User: What surface does this minibinder cover on the ubiquitin-like domain of Drosophila melanogaster ubiquitin thioesterase Otu1?

Target: FSVKLKSKKGQFIVNDLNEHTTLGELKTKIVQATDIEATQLHVLVGYPPKPLDLSQQQEQRALKAVGINSGETLIVEEKAAPA

Starting binder: SMRAELLFRKAVNLLEDYVENVRGDEERSEIYIMFLDALKDDLKEEFRGRREIADLVEEFLEEAIEAVRNGRFDRRTLRRAKRRIRFLRRLARQ

Model: Its first two helices cover target strands bearing Lys4, Lys6, Thr73 and Ile75, and a loop bearing Tyr47, Pro48 and Pro49. All structures and binding outcomes here are computed, not measured.

User: In the first trial, does the binder gain or lose affinity with p.Leu14Phe?

Model: It loses predicted affinity. Binder Leu14, on helix 1, rests against target Tyr47 and Pro49, where a rigid ring may not fit. The variant has no reliable pose, so its contacts are unknown. The starting binder remains the parent, meaning the best design so far.

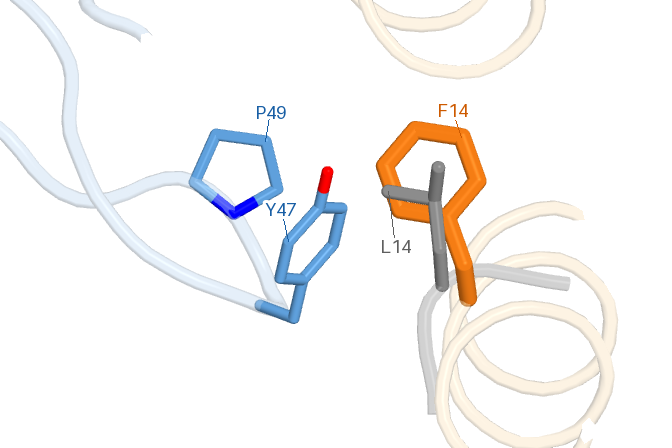
Close-up of p.Leu14Phe, with the old side chain gray, the new one orange, and target Tyr47 and Pro49 blue. Dashes in these pictures mark polar contacts in a single prediction; the text follows the consensus of the predictions, so the two can differ.

User: Does p.Asn13Ala damage the interface?

Model: No, binding likely holds. Either side chain on helix 1 only grazes target Tyr47, suggesting that the amide contributes little. The parent is unchanged.

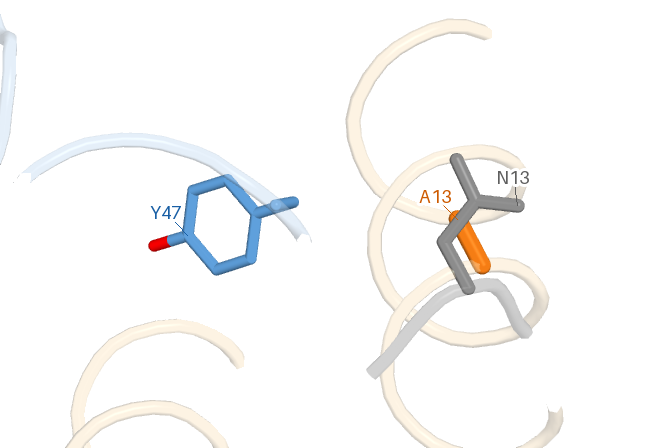
Mutation p.Asn13Ala beside target Tyr47.

User: Could p.Leu14Tyr boost binding?

Model: No, it is predicted to reduce binding. No dependable pose emerges to replace leucine's packing against the target loop. As with phenylalanine, aromatic bulk may be the problem.

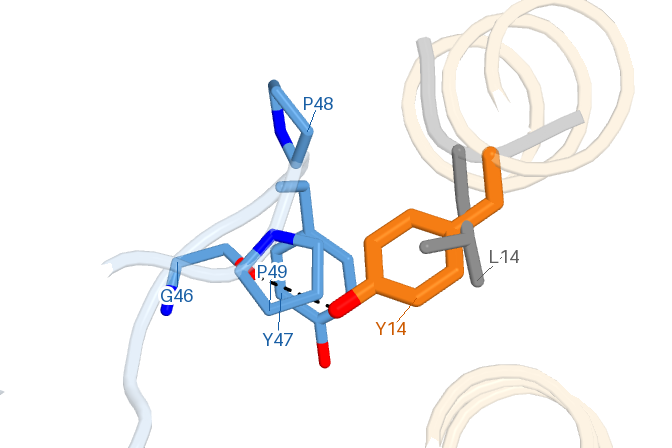
Mutation p.Leu14Tyr with target Gly46 through Pro49.

User: Does the p.Lys10Arg variant bind more tightly or more loosely than the parent?

Model: More tightly, in the prediction. Arginine on helix 1 preserves lysine's packing against target Tyr47 and adds a salt bridge to target Glu72. Its longer reach and flat guanidinium group may let it serve both partners. This becomes the parent.

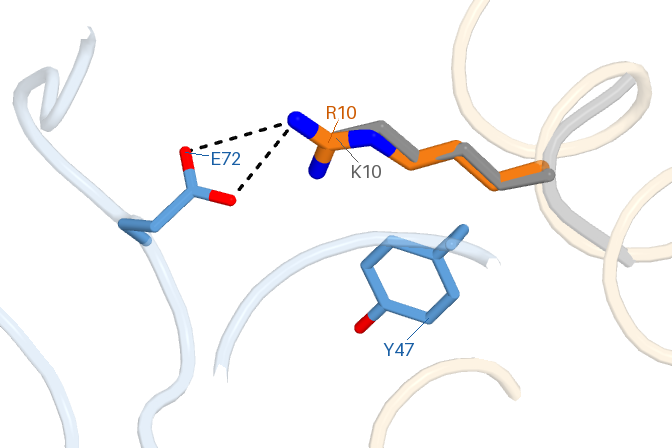
Mutation p.Lys10Arg with target Tyr47 and Glu72.

User: Predict the consequence of p.Asp17Leu for target engagement.

Model: Weaker engagement is expected. Both residues on helix 1 lie against target Pro48, so the contacts do not explain the loss. Binder Asp17 stays.

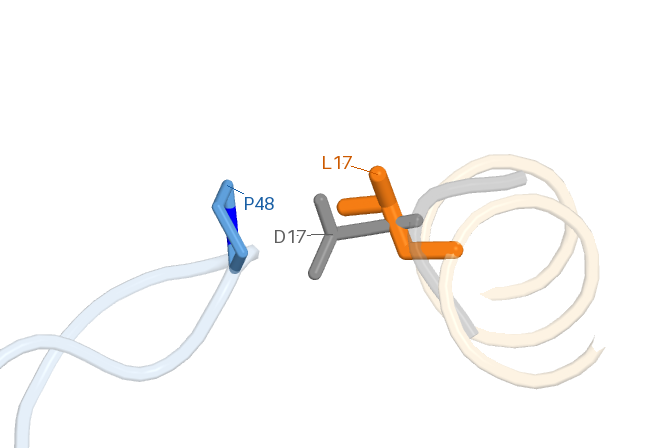
Mutation p.Asp17Leu beside target Pro48.

User: Does p.Asp17Ala/p.Leu39Pro enhance binding?

Model: No, it reduces predicted binding. Alanine still meets target Pro48, but proline only brushes target Tyr47, where leucine packs. Binder Arg10 and Asp37 lose their salt bridges to target Glu72 and Lys6, and binder Phe35 leaves target Leu44. Proline may distort helix 2, though this trial cannot separate the mutations.

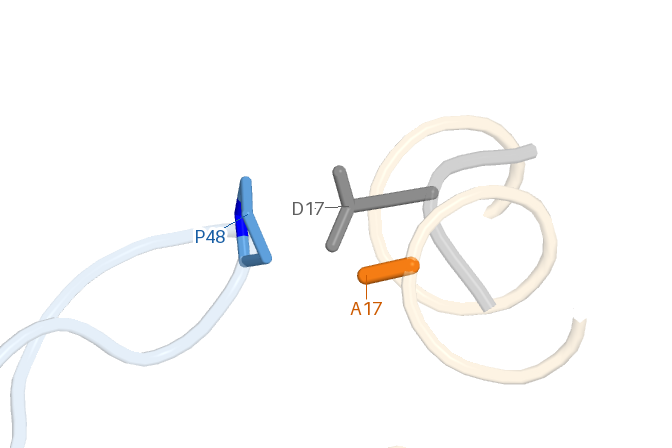
Mutation p.Asp17Ala beside target Pro48.

User: Does p.Ile31Gly/p.Ala38Lys gain or lose affinity?

Model: It loses a great deal of predicted affinity and cannot be placed reliably. In the parent's helix 2, Ile31 contacts target Leu44 and Pro49, while Ala38 sits against target Lys6 and Thr73. Glycine removes a hydrophobic side chain and lysine puts positive charge near a target lysine; either could hurt.

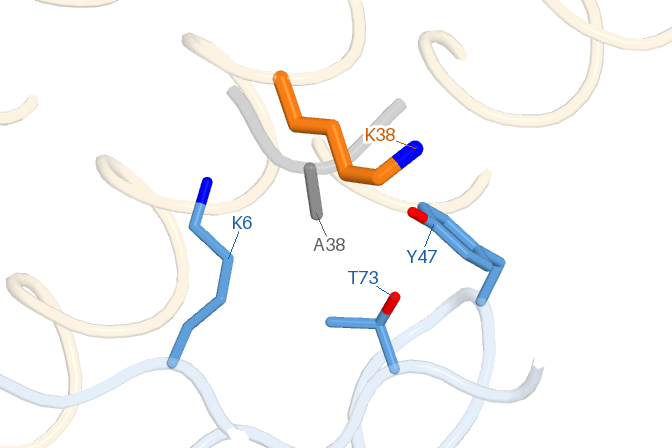
Mutation p.Ala38Lys with target Lys6, Tyr47 and Thr73.

User: Does p.Asp42Tyr harm the interface?

Model: Yes, binding is expected to suffer. Helix 2 trades a salt bridge with target Lys4 for hydrogen bonds to target Thr73 and the Gly71 backbone. These apparently do not repay the lost charge pairing.

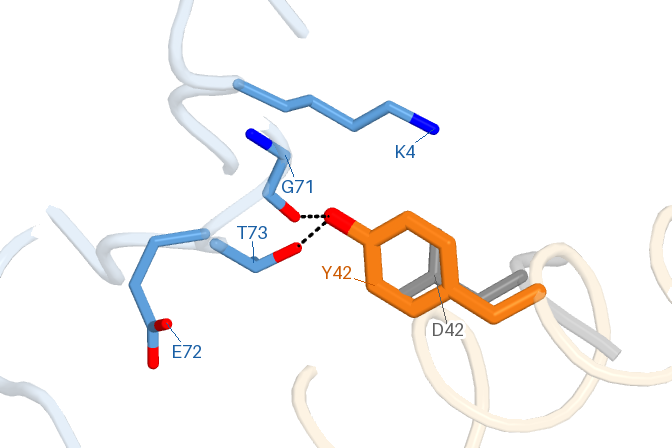
Mutation p.Asp42Tyr with target Lys4, Gly71, Glu72 and Thr73.

User: Could p.Met34His strengthen binding?

Model: No, modelled binding weakens. Methionine on helix 2 spans target Lys6, Ser7 and Ile75, whereas histidine keeps only Ile75. A flexible, nonpolar chain probably follows this surface better than a polar ring.

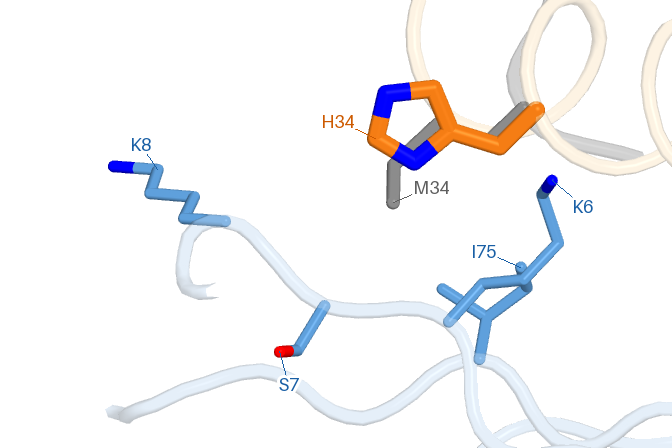
Mutation p.Met34His with target Lys6, Ser7, Lys8 and Ile75.

User: Is binding tighter or looser with p.Phe35Ala/p.Asp55Gly?

Model: Far tighter, as predicted. Phenylalanine on helix 2 contacts target Leu44, Val45, Tyr47, Pro49 and Ile75; alanine retains only Tyr47. Binder Ile31 now reaches target Ile75 and binder Tyr32 reaches target Pro48, although binder Leu14 leaves Tyr47. Position 55, on helix 3, has no stable target contact either way.

Removing the ring may let its neighbors settle closer, but neither mutation is tested alone. Both join Arg10 in the new parent.

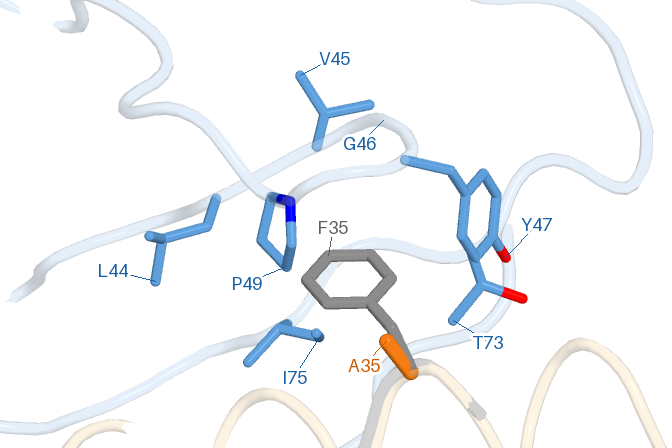
Mutation p.Phe35Ala with target residues including Leu44, Val45, Tyr47, Pro49 and Ile75.

User: What does p.Leu14Met do to engagement?

Model: Computed engagement is weaker. Leucine touches target Pro49, and methionine adds Tyr47 and Pro48, so lost contacts are not the explanation. Together with the aromatic trials, this suggests that leucine's compact, branched shape suits the loop.

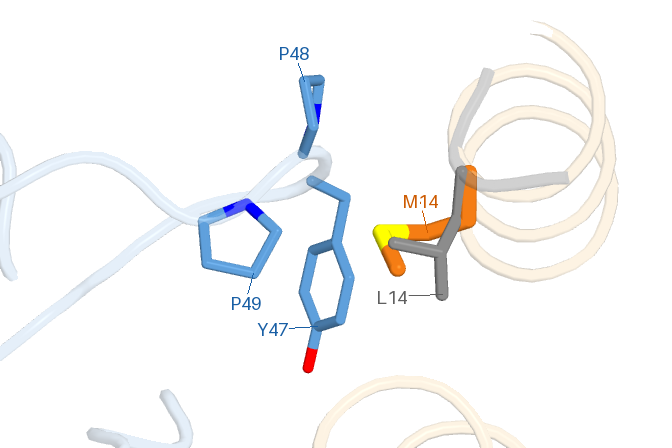
Mutation p.Leu14Met with target Tyr47, Pro48 and Pro49.

User: Does p.Arg10Gln/p.Ala35Gly enhance binding?

Model: No, predicted binding falls sharply. Glutamine keeps target Tyr47 but loses the Glu72 salt bridge. Glycine gives up alanine's packing, merely skimming target Tyr47 and Ile75. Binder Leu14 also leaves target Pro49, and binder Glu30 loses its bridge to target Lys8. Lost charge and a more flexible helix may both contribute.

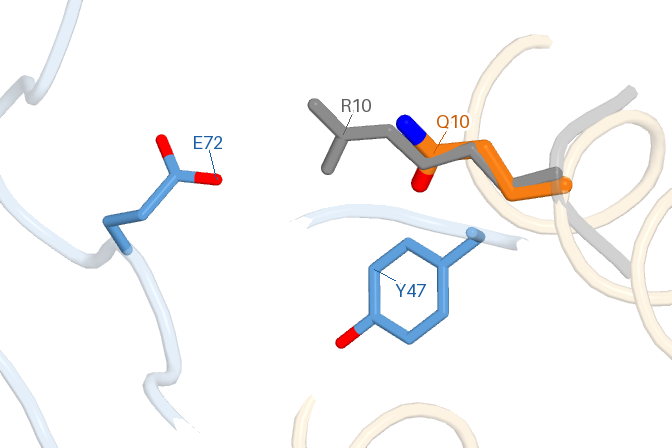
Mutation p.Arg10Gln with target Tyr47 and Glu72.

User: Is affinity gained or lost with p.Arg10Tyr/p.Glu30Ser?

Model: Much predicted affinity is lost. Tyrosine still lies against target Tyr47, but the neutral replacements cannot keep the salt bridges from binder Arg10 to target Glu72 and from Glu30, on helix 2, to target Lys8. Binder Leu14 also loses target Pro49. Each mutation's share is unresolved.

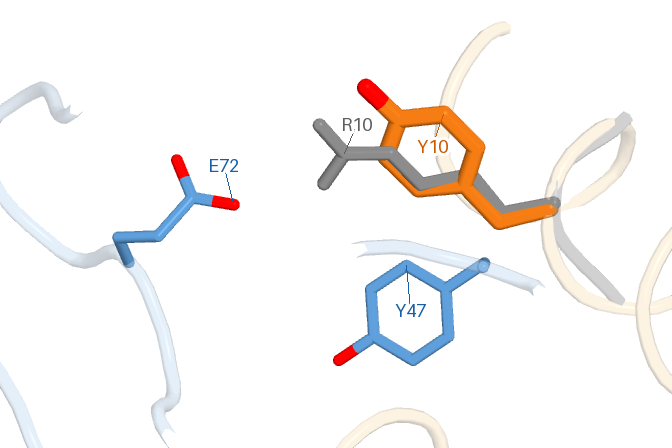
Mutation p.Arg10Tyr with target Tyr47 and Glu72.

User: Does p.Asn13Trp/p.Leu39Trp damage the interface?

Model: Yes, modelled binding suffers badly, with no trustworthy pose. In the parent, Asn13 grazes target Tyr47 and Leu39 packs against it. Either large indole could crowd that tyrosine.

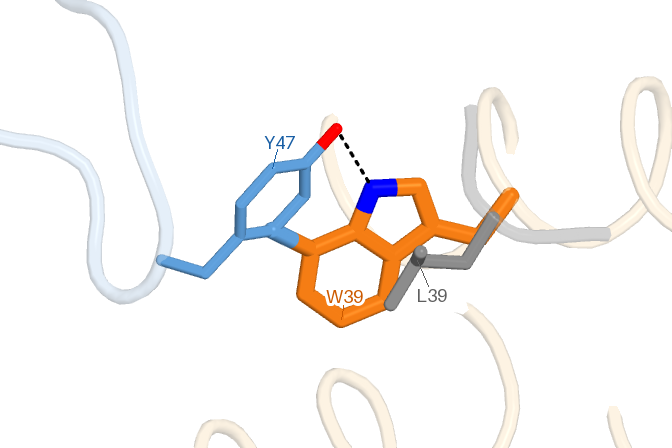
Mutation p.Leu39Trp beside target Tyr47.

User: Could p.Arg10Asn/p.Leu39His boost binding?

Model: No, a large reduction is predicted. Both positions still contact target Tyr47, and histidine adds a hydrogen bond to it. That tyrosine also gains binder Leu14 and loses binder Ala35. Asparagine, however, forfeits the bridge to target Glu72, which may outweigh the additions; histidine could carry its own cost.

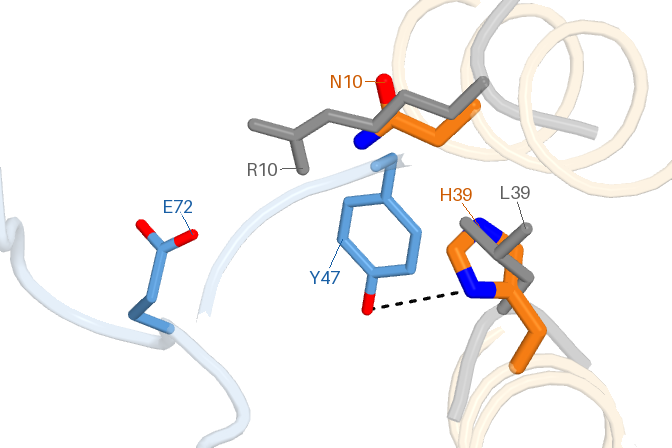
Mutations p.Arg10Asn/p.Leu39His with target Tyr47 and Glu72.

User: Does p.Ile31Asn/p.Ala38Glu bind more tightly or more loosely?

Model: Far more loosely, by prediction. Asparagine meets target Leu44 in place of isoleucine's Pro49 and Ile75. Glutamate retains alanine's packing and adds salt bridges to target Lys4 and Lys6 and a hydrogen bond to Thr73. Yet binder Asp42 loses target Lys4, binder Arg10 loses target Glu72, and binder Leu14 loses target Pro49. The new polar contacts may come at the expense of the overall fit.

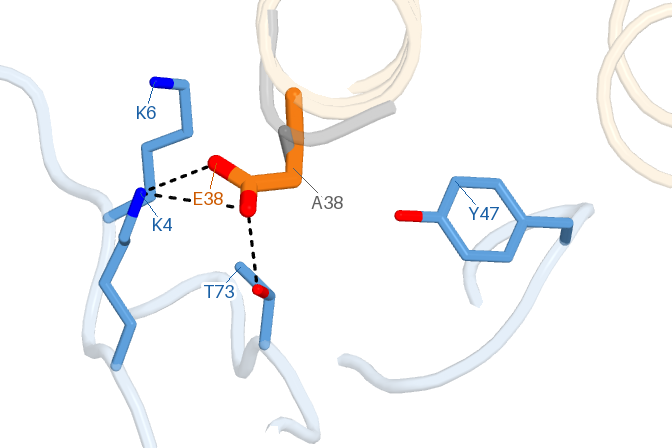
Mutation p.Ala38Glu with target Lys4, Lys6, Tyr47 and Thr73.

User: Predict how p.Glu26Pro affects engagement.

Model: Little change is expected. Neither residue makes a lasting target contact, and this early part of helix 2 may tolerate proline. The parent keeps Glu26.

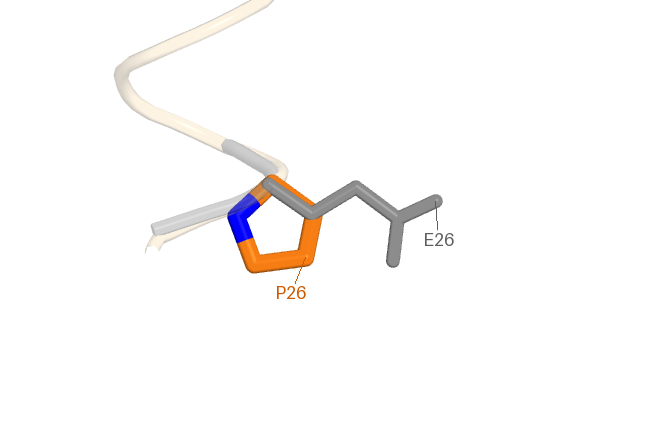
Mutation p.Glu26Pro, with no target residue near enough to draw.

User: Does p.Arg10Pro/p.Leu14Phe improve binding?

Model: No, it greatly reduces predicted binding. Proline loses the bridge to target Glu72 and scarcely reaches Tyr47. Phenylalanine extends leucine's contact from target Pro49 to Tyr47 and Pro48, while binder Ala35 gains Pro49 and binder Asp42 hydrogen-bonds to Tyr47. Proline may disrupt helix 1, and phenylalanine is already unfavorable alone in the starting binder.

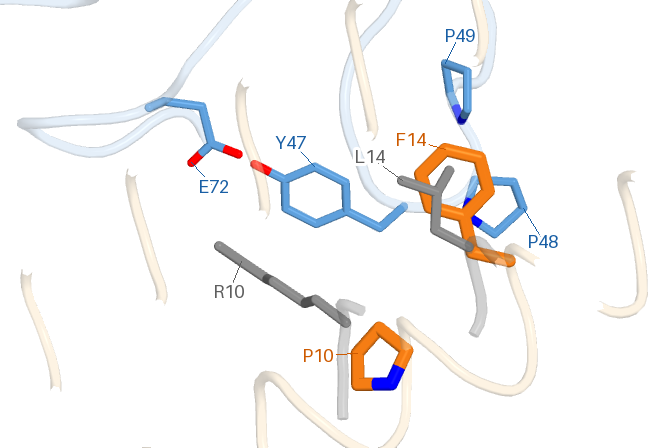
Mutations p.Arg10Pro/p.Leu14Phe with target Tyr47, Pro48, Pro49 and Glu72.

User: Does p.Ala35Arg/p.Glu45Leu gain or lose affinity?

Model: Predicted affinity drops steeply. Where alanine simply touches target Tyr47, arginine packs against Tyr47 and Ile75 and hydrogen-bonds to Tyr47 and the backbones of target Leu44, Gly46 and Thr73. Binder Ile31 loses target Ile75, and binder Leu14 shifts from target Pro49 to Tyr47. Binder position 45, on helix 2, has no steady contact in either form. Burying a bulky charge may be costly, although the trial does not isolate it.

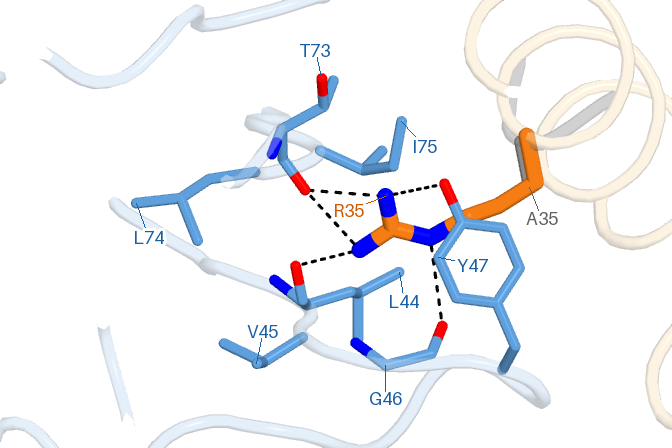
Mutation p.Ala35Arg with target residues including Leu44, Gly46, Tyr47, Thr73 and Ile75.

User: Which design is best overall, and what does this target want?

Model: The best carries p.Lys10Arg/p.Phe35Ala/p.Asp55Gly. It is predicted to bind far better than the start, with a confidently modelled interface.

Final binder: SMRAELLFRRAVNLLEDYVENVRGDEERSEIYIMALDALKDDLKEEFRGRREIAGLVEEFLEEAIEAVRNGRFDRRTLRRAKRRIRFLRRLARQ

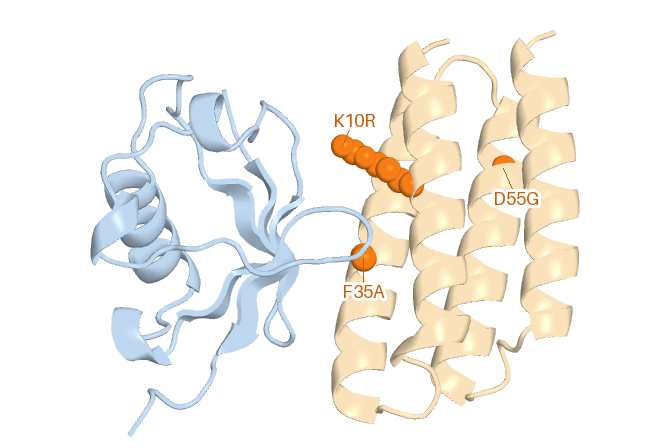
The final complex, with the target pale blue, the binder pale orange, and side chains that differ from the start as orange spheres.

Around the target's Tyr47 loop, the predictions favor binder Arg10, which also pairs with target Glu72, leucines at 14 and 39, and Asp17. Binder Tyr32 packs here too, though it is never varied. Hydrophobic binder Ile31 and Met34 cover target Ile75. Small alanines are favored at binder positions 35 and 38, on evidence from paired mutations only.

The target's lysines are met by acidic binder residues: Asp42 for Lys4, Asp37 and Asp41 for Lys6, and Glu30 for Lys8. Of these, only Asp42 is tested alone.

The predictions disfavor aromatics or methionine at binder position 14, removing salt bridges, and variants with proline or glycine at contacting helix positions. Extra contacts from one larger side chain often accompany a worse result, so judge each mutation by what happens across the whole interface.